# A Nanobody Against a DUF493 Domain Protein

Target, a DUF493 domain-containing protein from an unclassified Bacteroidota bacterium: MESKSLDYNNLLFHLVKDFSWPNEYMFKFIVPFDVSSLNELKALFHSKAKVSHRESKNGKYISLTALQIMENPDEVIEIYLKAEKIKDIIAL

Starting nanobody (VHH): QVQLVESGGGLVQAEGSLRLSCLVSGDVSNILIMGWYRQAPGKQREFVARIYSVGYILYADSVRGRFTISKDNSKKTLYLQMGSLQPEDTAVYYCRLIASDIYWGQGTQVTVSS

The two are predicted to dock like this:
Amino acid sequence: MESKSLDYNNLLFHLVKDFSWPNEYMFKFIVPFDVSSLNELKALFHSKAKVSHRESKNGKYISLTALQIMENPDEVIEIYLKAEKIKDIIAL
Amino acid sequence: QVQLVESGGGLVQAEGSLRLSCLVSGDVSNILIMGWYRQAPGKQREFVARIYSVGYILYADSVRGRFTISKDNSKKTLYLQMGSLQPEDTAVYYCRLIASDIYWGQGTQVTVSS
Repeated sequence: MESKSLDYNNLLFHLVKDFSWPNEYMFKFIVPFDVSSLNELKALFHSKAKVSHRESKNGKYISLTALQIMENPDEVIEIYLKAEKIKDIIAL
Repeated sequence: QVQLVESGGGLVQAEGSLRLSCLVSGDVSNILIMGWYRQAPGKQREFVARIYSVGYILYADSVRGRFTISKDNSKKTLYLQMGSLQPEDTAVYYCRLIASDIYWGQGTQVTVSS
């Protein structure tokens, strides 16, 4: 599975068509269980974002959920583009 | 390497018109969003207009009806046709592109007198 890549055209279409803005957008990511990866991912979000995470059952991964007020589709795309640079990240 | 080069700025009298161009040079694929922003002295940079790859066009309320954004994919160029210009439109105008990364142009000065 090509879990690291998003279909950005399809995502943009849905962000423009199916959402109103501003919007409290939910991001979900999986990263390897690694302090560096978790810190890189947390740094993508505003300090006021609602961020939580948990370890996978086998301890190999961290699942992170972030709720953040986004002003427009552009900001959502920017978060995904920055997140893609994190090693072995999966966007849900 | 991707570069955005704006042109078409200048000095114009109120009620005049200008057409800005933004040439996208270099290898860029999967362009998602193209747009224009502006920054007046002492103010924050503000949104002017944008085109999404999926066909939607948005304008700031302050320019709606007076400005028209368009693009020519064969020339890799984004345009901003500015009509009914007023002194408050005076600013440096920036081109922005979102694709695999986020790119900004260097800006072009638009000055609207009296």

Residues are numbered sequentially along each chain, not by an antibody numbering scheme. All structures and outcomes here are computed predictions, and none has been tested by experiment.

The site is mostly helical and has two kinds of surface. On one side, the target's Y8, N9, L12, F13 and V16 form a largely nonpolar patch, met by the nanobody's CDR1 and CDR2. On the other, the target's D74, E78 and K85 offer charges, met by R50 of CDR2 and by R96 and D101 of CDR3.

Each mutant is built on the working design, the best sequence so far, and is compared with it. Substitutions are always in the nanobody.

## CDR2 and its partners across the site

The first mutant carries V54I. The original valine, in CDR2, rests against the target's F13. The predicted effect of V54I is to leave binding about as it is, so valine stays. Isoleucine keeps the contact with F13 and also reaches the target's L12 and V16. The position appears to have room for an extra carbon, but touching more of the target does not necessarily improve a design.

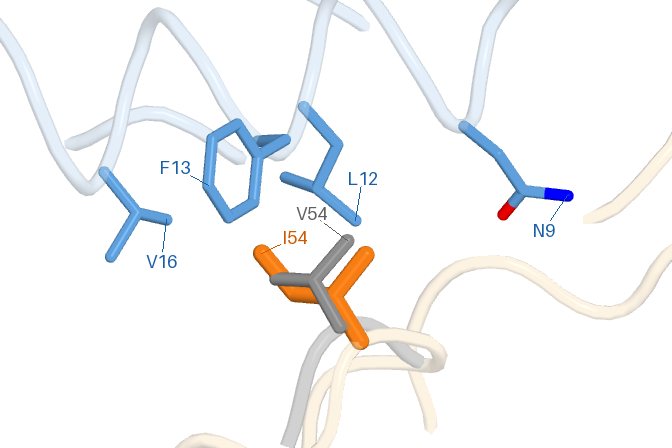
V54I beside the target's N9, L12, F13 and V16, with the old side chain in gray, the new one in orange and target residues in blue. In every panel, a dashed line is a polar contact in that particular model; the text counts only contacts that most of the models share.

The next mutant combines Y56L in CDR2 with I102V in CDR3. The tyrosine lies against the target's V16, and the isoleucine against its E78. Given these substitutions, the mutant is expected to surpass the working design in binding, and it takes over that role. Both smaller side chains keep their partners. The nanobody's V54 now also meets the target's V16, while its S53 loses a hydrogen bond to the target's N9. Leucine may let CDR2 settle more closely on the nonpolar patch, although the gain cannot be assigned to either substitution alone.

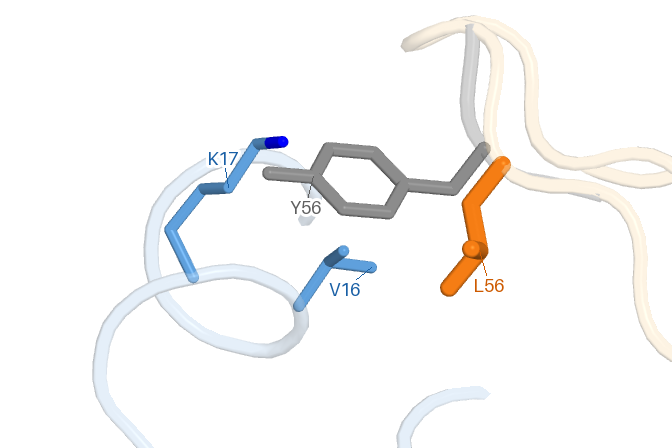
Y56L with the target's V16 and K17.

I33V and R50H are made together. In CDR1, I33 contacts the target's L12 and D74, and in CDR2, R50 lies against that same aspartate and forms a salt bridge with it. The pair makes for a much worse predicted binder and is discarded. The model cannot place this mutant reliably, so there are no new contacts to read. Histidine is shorter than arginine and mostly uncharged at neutral pH, which would probably cost the salt bridge. The smaller valine could contribute as well.

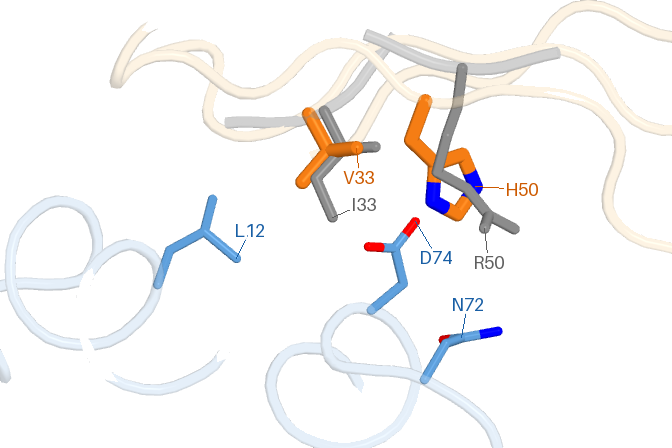
I33V and R50H near the target's L12, N72 and D74.

Another pair is S53Q with D101L. The CDR2 serine only grazes the target's N9 and L12, while the CDR3 aspartate forms a salt bridge with the target's K85. Once both substitutions are in the sequence, predicted affinity is far lower, and neither is kept. No dependable complex emerges. Leucine cannot pair with the lysine's charge, and glutamine may be too long for the space the serine occupies. Either or both could be responsible.

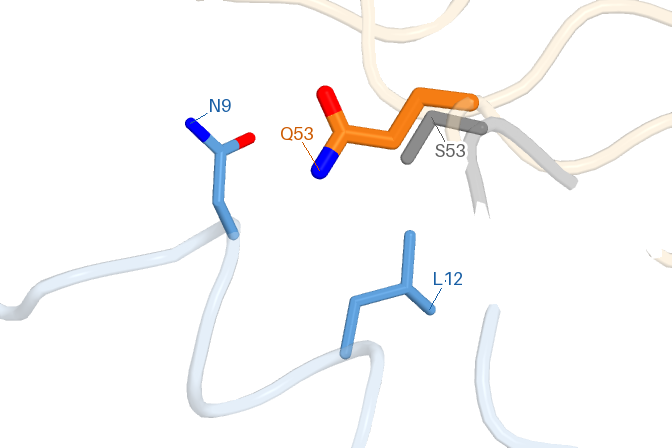
S53Q beside the target's N9 and L12.

V54P alters a valine that now touches both F13 and V16 of the target. Compared with the working design, this mutant is predicted to bind less well, so valine remains. Proline contacts the target's N9, L12 and F13 but no longer V16, and its neighbors shift. The nanobody's L32 exchanges the target's N9 for L81, its S53 regains the hydrogen bond to N9, and its L56 reaches F13. Proline restricts the backbone and lacks an amide hydrogen, so it may reshape the loop in a way that valine and isoleucine do not.

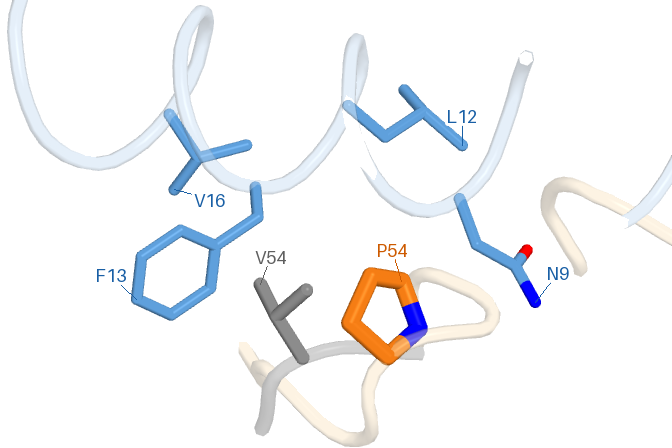
V54P with the target's N9, L12, F13 and V16.

## The CDR2 edge near N72 and P73

L58E replaces a CDR2 leucine that has no consistent contact with the target. Its predicted effect is to strengthen binding, and the mutant becomes the working design. The glutamate sits at the rim, lightly brushing the target's N72 and P73. The hydrogen bond from the nanobody's Y52 to the target's D74 now goes to that residue's backbone, and the nanobody's I33 loses contact with the target's L12.

Glutamate makes no salt bridge to the target here, so the benefit may be indirect. A polar side chain could suit this edge better than leucine, or could favor the new arrangement of Y52. The contacts do not settle the question.

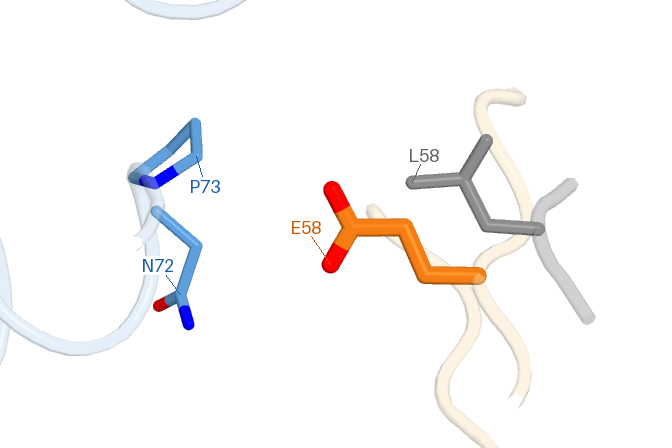
L58E next to the target's N72 and P73.

## The residues facing D74 and E78

R96N changes the CDR3 arginine that forms salt bridges with both D74 and E78 of the target. Given R96N, the mutant is expected to fall far short of the working design in binding, and it is set aside. Its position on the target is uncertain. Asparagine can donate hydrogen bonds, but it is short and neutral, so it probably cannot stand in for a positive group spanning the two carboxylates.

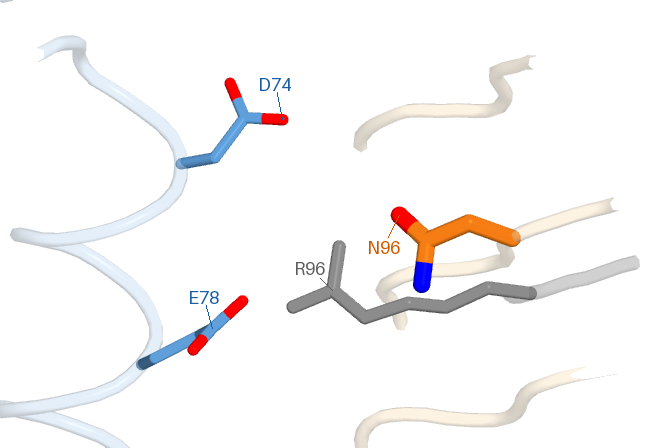
R96N with the target's D74 and E78.

R96L puts a nonpolar side chain in place of the same bridging arginine. Against the target, this makes for a far poorer binder in the model, and arginine is retained. Again there is no trustworthy bound structure. Leucine can mimic part of the arginine's hydrocarbon stem but offers nothing to an acid. With a polar and a nonpolar replacement faring alike, the missing charge and reach are the likely common cause.

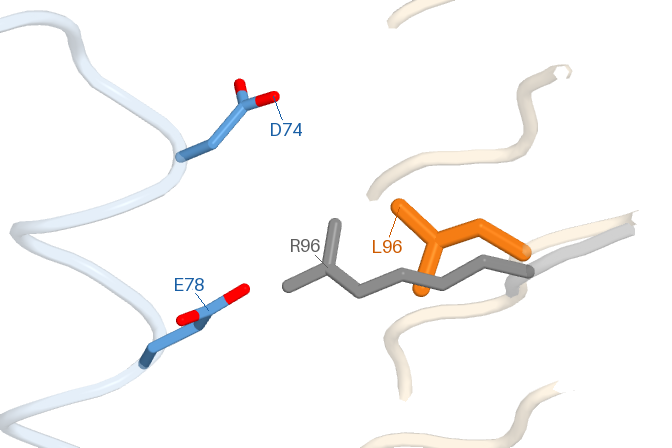
R96L with the target's D74 and E78.

Y52H concerns the CDR2 tyrosine, which contacts the target's L12, P73 and D74 and hydrogen-bonds to the backbone of D74. With histidine in the sequence, affinity is predicted to be much lower, so the substitution is dropped. The model finds no convincing way to dock the mutant. Although histidine is aromatic and can form hydrogen bonds, it is smaller and more polar. It probably cannot both cover the nonpolar surface and reach the backbone as tyrosine does.

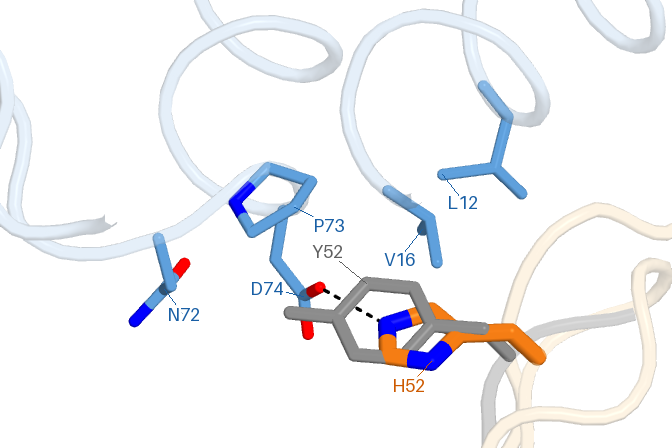
Y52H among the target's L12, V16, N72, P73 and D74.

Y52P exchanges that tyrosine, with its ring contacts and hydrogen bond, for proline. The comparison with the working design predicts far weaker binding, and tyrosine stays. This complex is also too uncertain to inspect. Proline has neither the broad ring nor the hydroxyl, and it may distort CDR2 as well. Since histidine fares badly without any such backbone restriction, loss of the tyrosine side chain may be explanation enough.

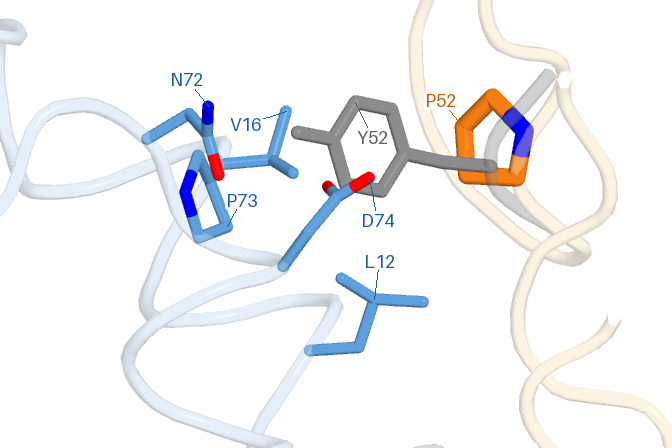
Y52P among the target's L12, V16, N72, P73 and D74.

## CDR1 position 33 and the surrounding loops

I33H is combined with S100L. In the working design, I33 rests against the target's D74, and S100 of CDR3 makes only glancing contact with the target's L81. What the pair is predicted to do to binding is weaken it severely, and it is not carried forward. No reliable binding mode is found. Histidine brings a polar ring into the region where the nanobody's R50, Y52 and R96 converge on D74, and it may disturb them. Leucine could separately crowd the CDR3 edge.

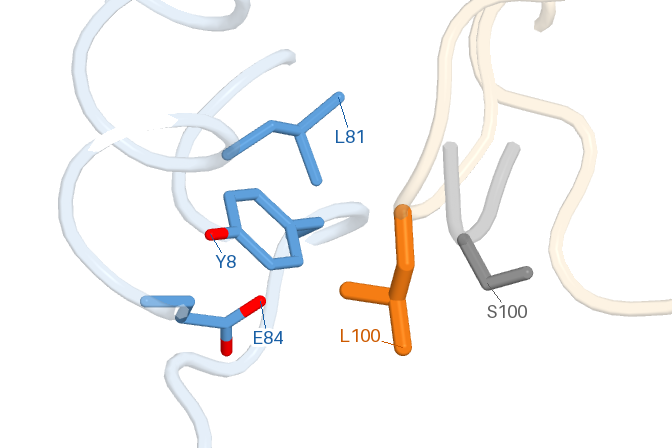
S100L near the target's Y8, L81 and E84, with the mutant laid onto the earlier design's pose.

I33H is next paired with L56Y, which restores the starting tyrosine where leucine touches the target's V16. The isoleucine being replaced is again the one against the target's D74. Given these substitutions, binding is expected to fall well below that of the working design, which stands. The model cannot settle on a placement. Tyrosine at 56 was compatible with the starting complex, and I33H is common to this mutant and the previous one. Suspicion therefore falls on histidine, though it has not been tested alone.

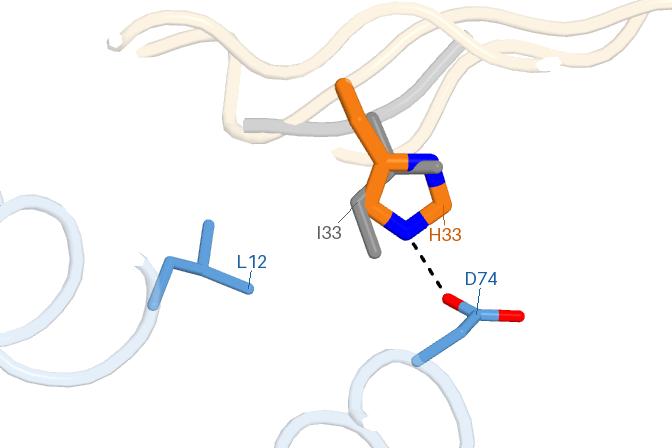
I33H beside the target's L12 and D74.

## The charged contacts from D74 to K85

R50T by itself removes the CDR2 arginine that lies against the target's D74 and pairs with its charge. It makes for a much weaker predicted binder and is rejected. Here the complex can be examined, and threonine only skims D74, with no salt bridge. The nanobody's I33 regains the target's L12, its S53 hydrogen-bonds to N9, and its Y52 bond to D74 moves off the backbone. These adjustments do not make up the loss, which suggests that a long, positive side chain matters at position 50.

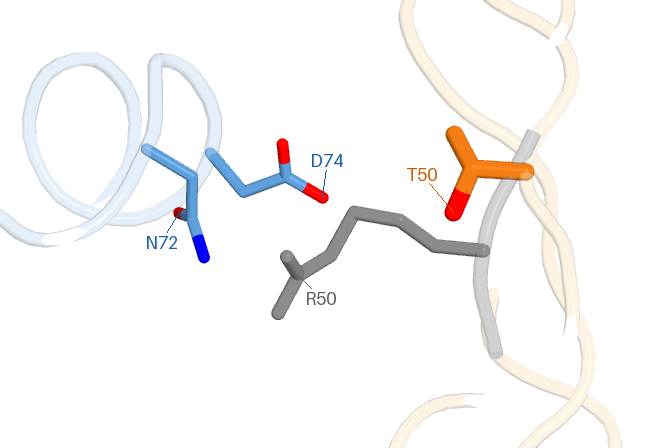
R50T with the target's N72 and D74.

S53D and D101N add a negative charge in CDR2 and remove one in CDR3. The serine lightly touches the target's N9 and L12, and the aspartate is the salt-bridge partner of its K85. Once both are in place, predicted affinity is lower, and the working design is unchanged. D53 just brushes L12, while N101 keeps a hydrogen bond to K85.

A neutral hydrogen bond may be a weaker substitute for the ion pair, and a carboxylate beside leucine may also be unfavorable. The loss is milder than for S53Q with D101L, which fits some value in a polar partner for K85, but position 53 differs too.

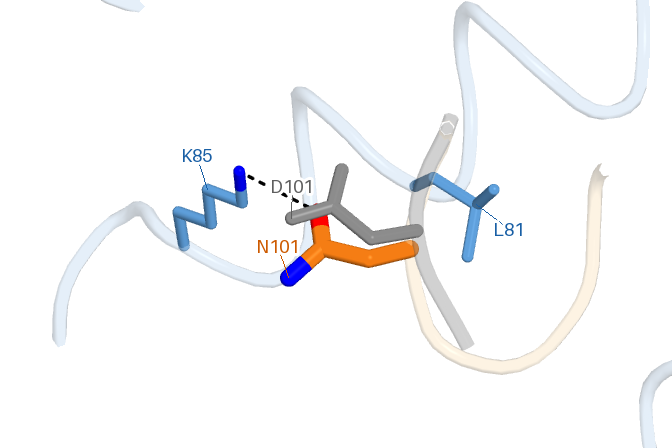
D101N beside the target's L81 and K85.

I33V with R96F alters the isoleucine that touches the target's D74 and the arginine that bridges its D74 and E78. Set against the working design, the mutant is predicted to bind far worse, and both original residues stay. It yields no credible docked structure. Phenylalanine supplies bulk without charge, in line with the other replacements of R96. Because that change could account for the whole loss, little can be concluded about valine at 33.

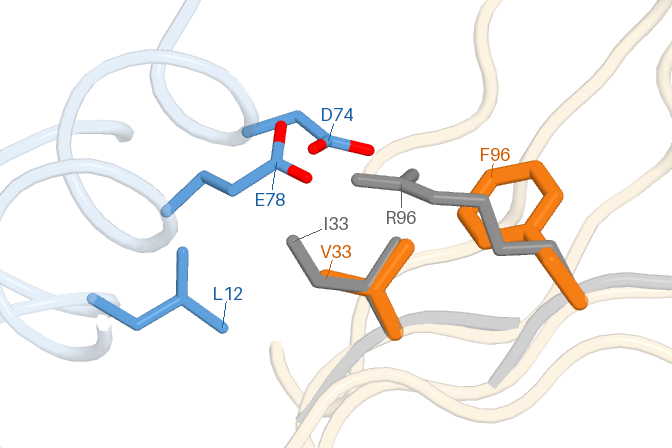
I33V and R96F near the target's L12, D74 and E78, with the mutant laid onto the earlier design's pose.

R50E reverses the charge of the CDR2 residue that forms a salt bridge with the target's D74. The predicted effect is a sharp weakening of binding, so arginine is kept. The model gives no firm placement for this mutant. Glutamate would remove the salt bridge and set one carboxylate against another. Neutral threonine also causes a large loss, so the position seems to need attraction to D74 and not merely freedom from repulsion.

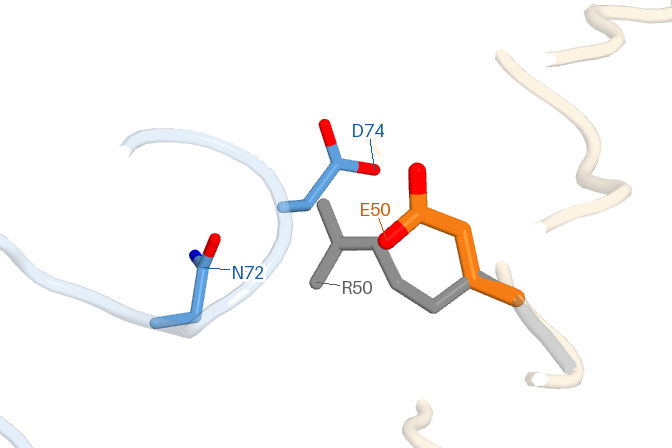
R50E with the target's N72 and D74.

## Position 52 and the CDR3 surface near L81

Y52V is combined with A99F. The tyrosine spans the target's L12, P73 and D74 and bonds to the D74 backbone, whereas the CDR3 alanine only grazes the target's L81. Given this pair, the mutant is expected to trail the working design in binding by a wide margin, and it is discarded. Its bound orientation is unresolved. Valine lacks the tyrosine's reach and hydroxyl, consistent with the other results at 52. Phenylalanine might also crowd CDR3, but its effect cannot be separated.

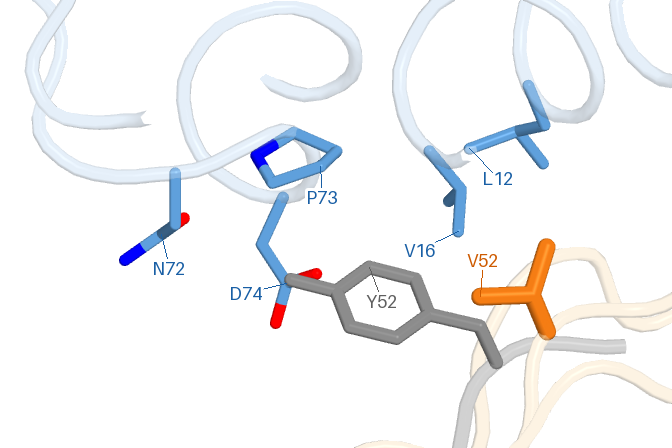
Y52V among the target's L12, V16, N72, P73 and D74.

I98V shortens a CDR3 side chain that lies in light contact with the target's D74, I77 and L81. Against the target, it makes for a better predicted binder, and the mutant becomes the working design. Valine touches the same residues just as lightly, so the contacts do not explain the gain. One possibility is that removing a carbon eases crowding near the nanobody's R96 while preserving a branched, nonpolar shape.

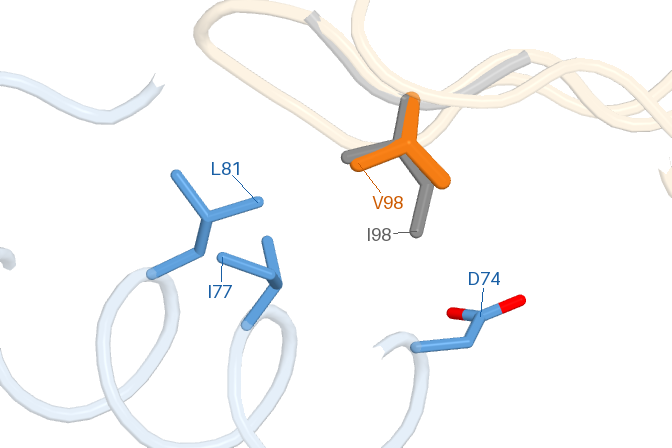
I98V with the target's D74, I77 and L81.

## What the target asks of a binder

The best design overall carries Y56L, L58E, I98V and I102V. It is predicted to bind far better than the starting nanobody, and its interface is modelled with confidence.

Final sequence: QVQLVESGGGLVQAEGSLRLSCLVSGDVSNILIMGWYRQAPGKQREFVARIYSVGLIEYADSVRGRFTISKDNSKKTLYLQMGSLQPEDTAVYYCRLVASDVYWGQGTQVTVSS

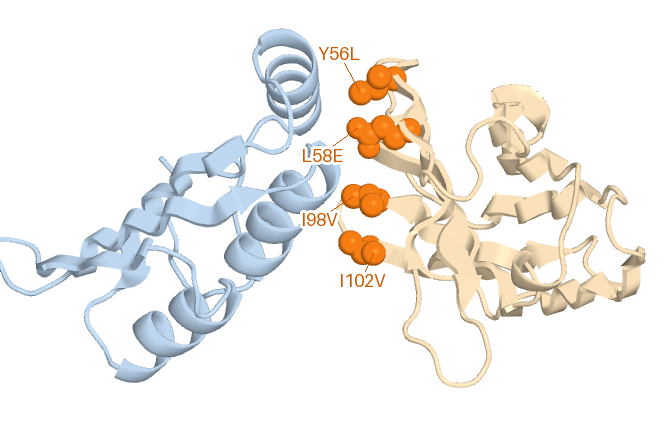
The final complex, with the target in pale blue, the nanobody in pale orange and the side chains that differ from the start as orange spheres.

The predictions favor a binder organized around the target's D74. Arginine at nanobody position 50 pairs with it, arginine at 96 bridges it and E78, and tyrosine at 52 bonds to its backbone while covering the target's L12 and P73. Every replacement tried at these positions comes with a large predicted loss. Isoleucine at 33 and aspartate at 101, the partner of the target's K85, are also best retained, although both were changed only alongside other residues.

Around this core, the predictions favor modest aliphatic side chains. The nanobody's L32, never varied, covers the target's Y8, N9 and L12. Valine or isoleucine at 54 and leucine at 56 suit the patch formed by the target's F13 and V16. Valine is favored at 98 and is compatible at 102, where its gain is shared with Y56L. At the rim, glutamate is preferred to leucine at 58.

The changes to avoid are neutralizing or reversing the positive charges that face the target's acids, shrinking Y52, and putting proline at 54. Larger side chains at 53, 99 and 100 appear only in poorly performing pairs, so they remain unproven.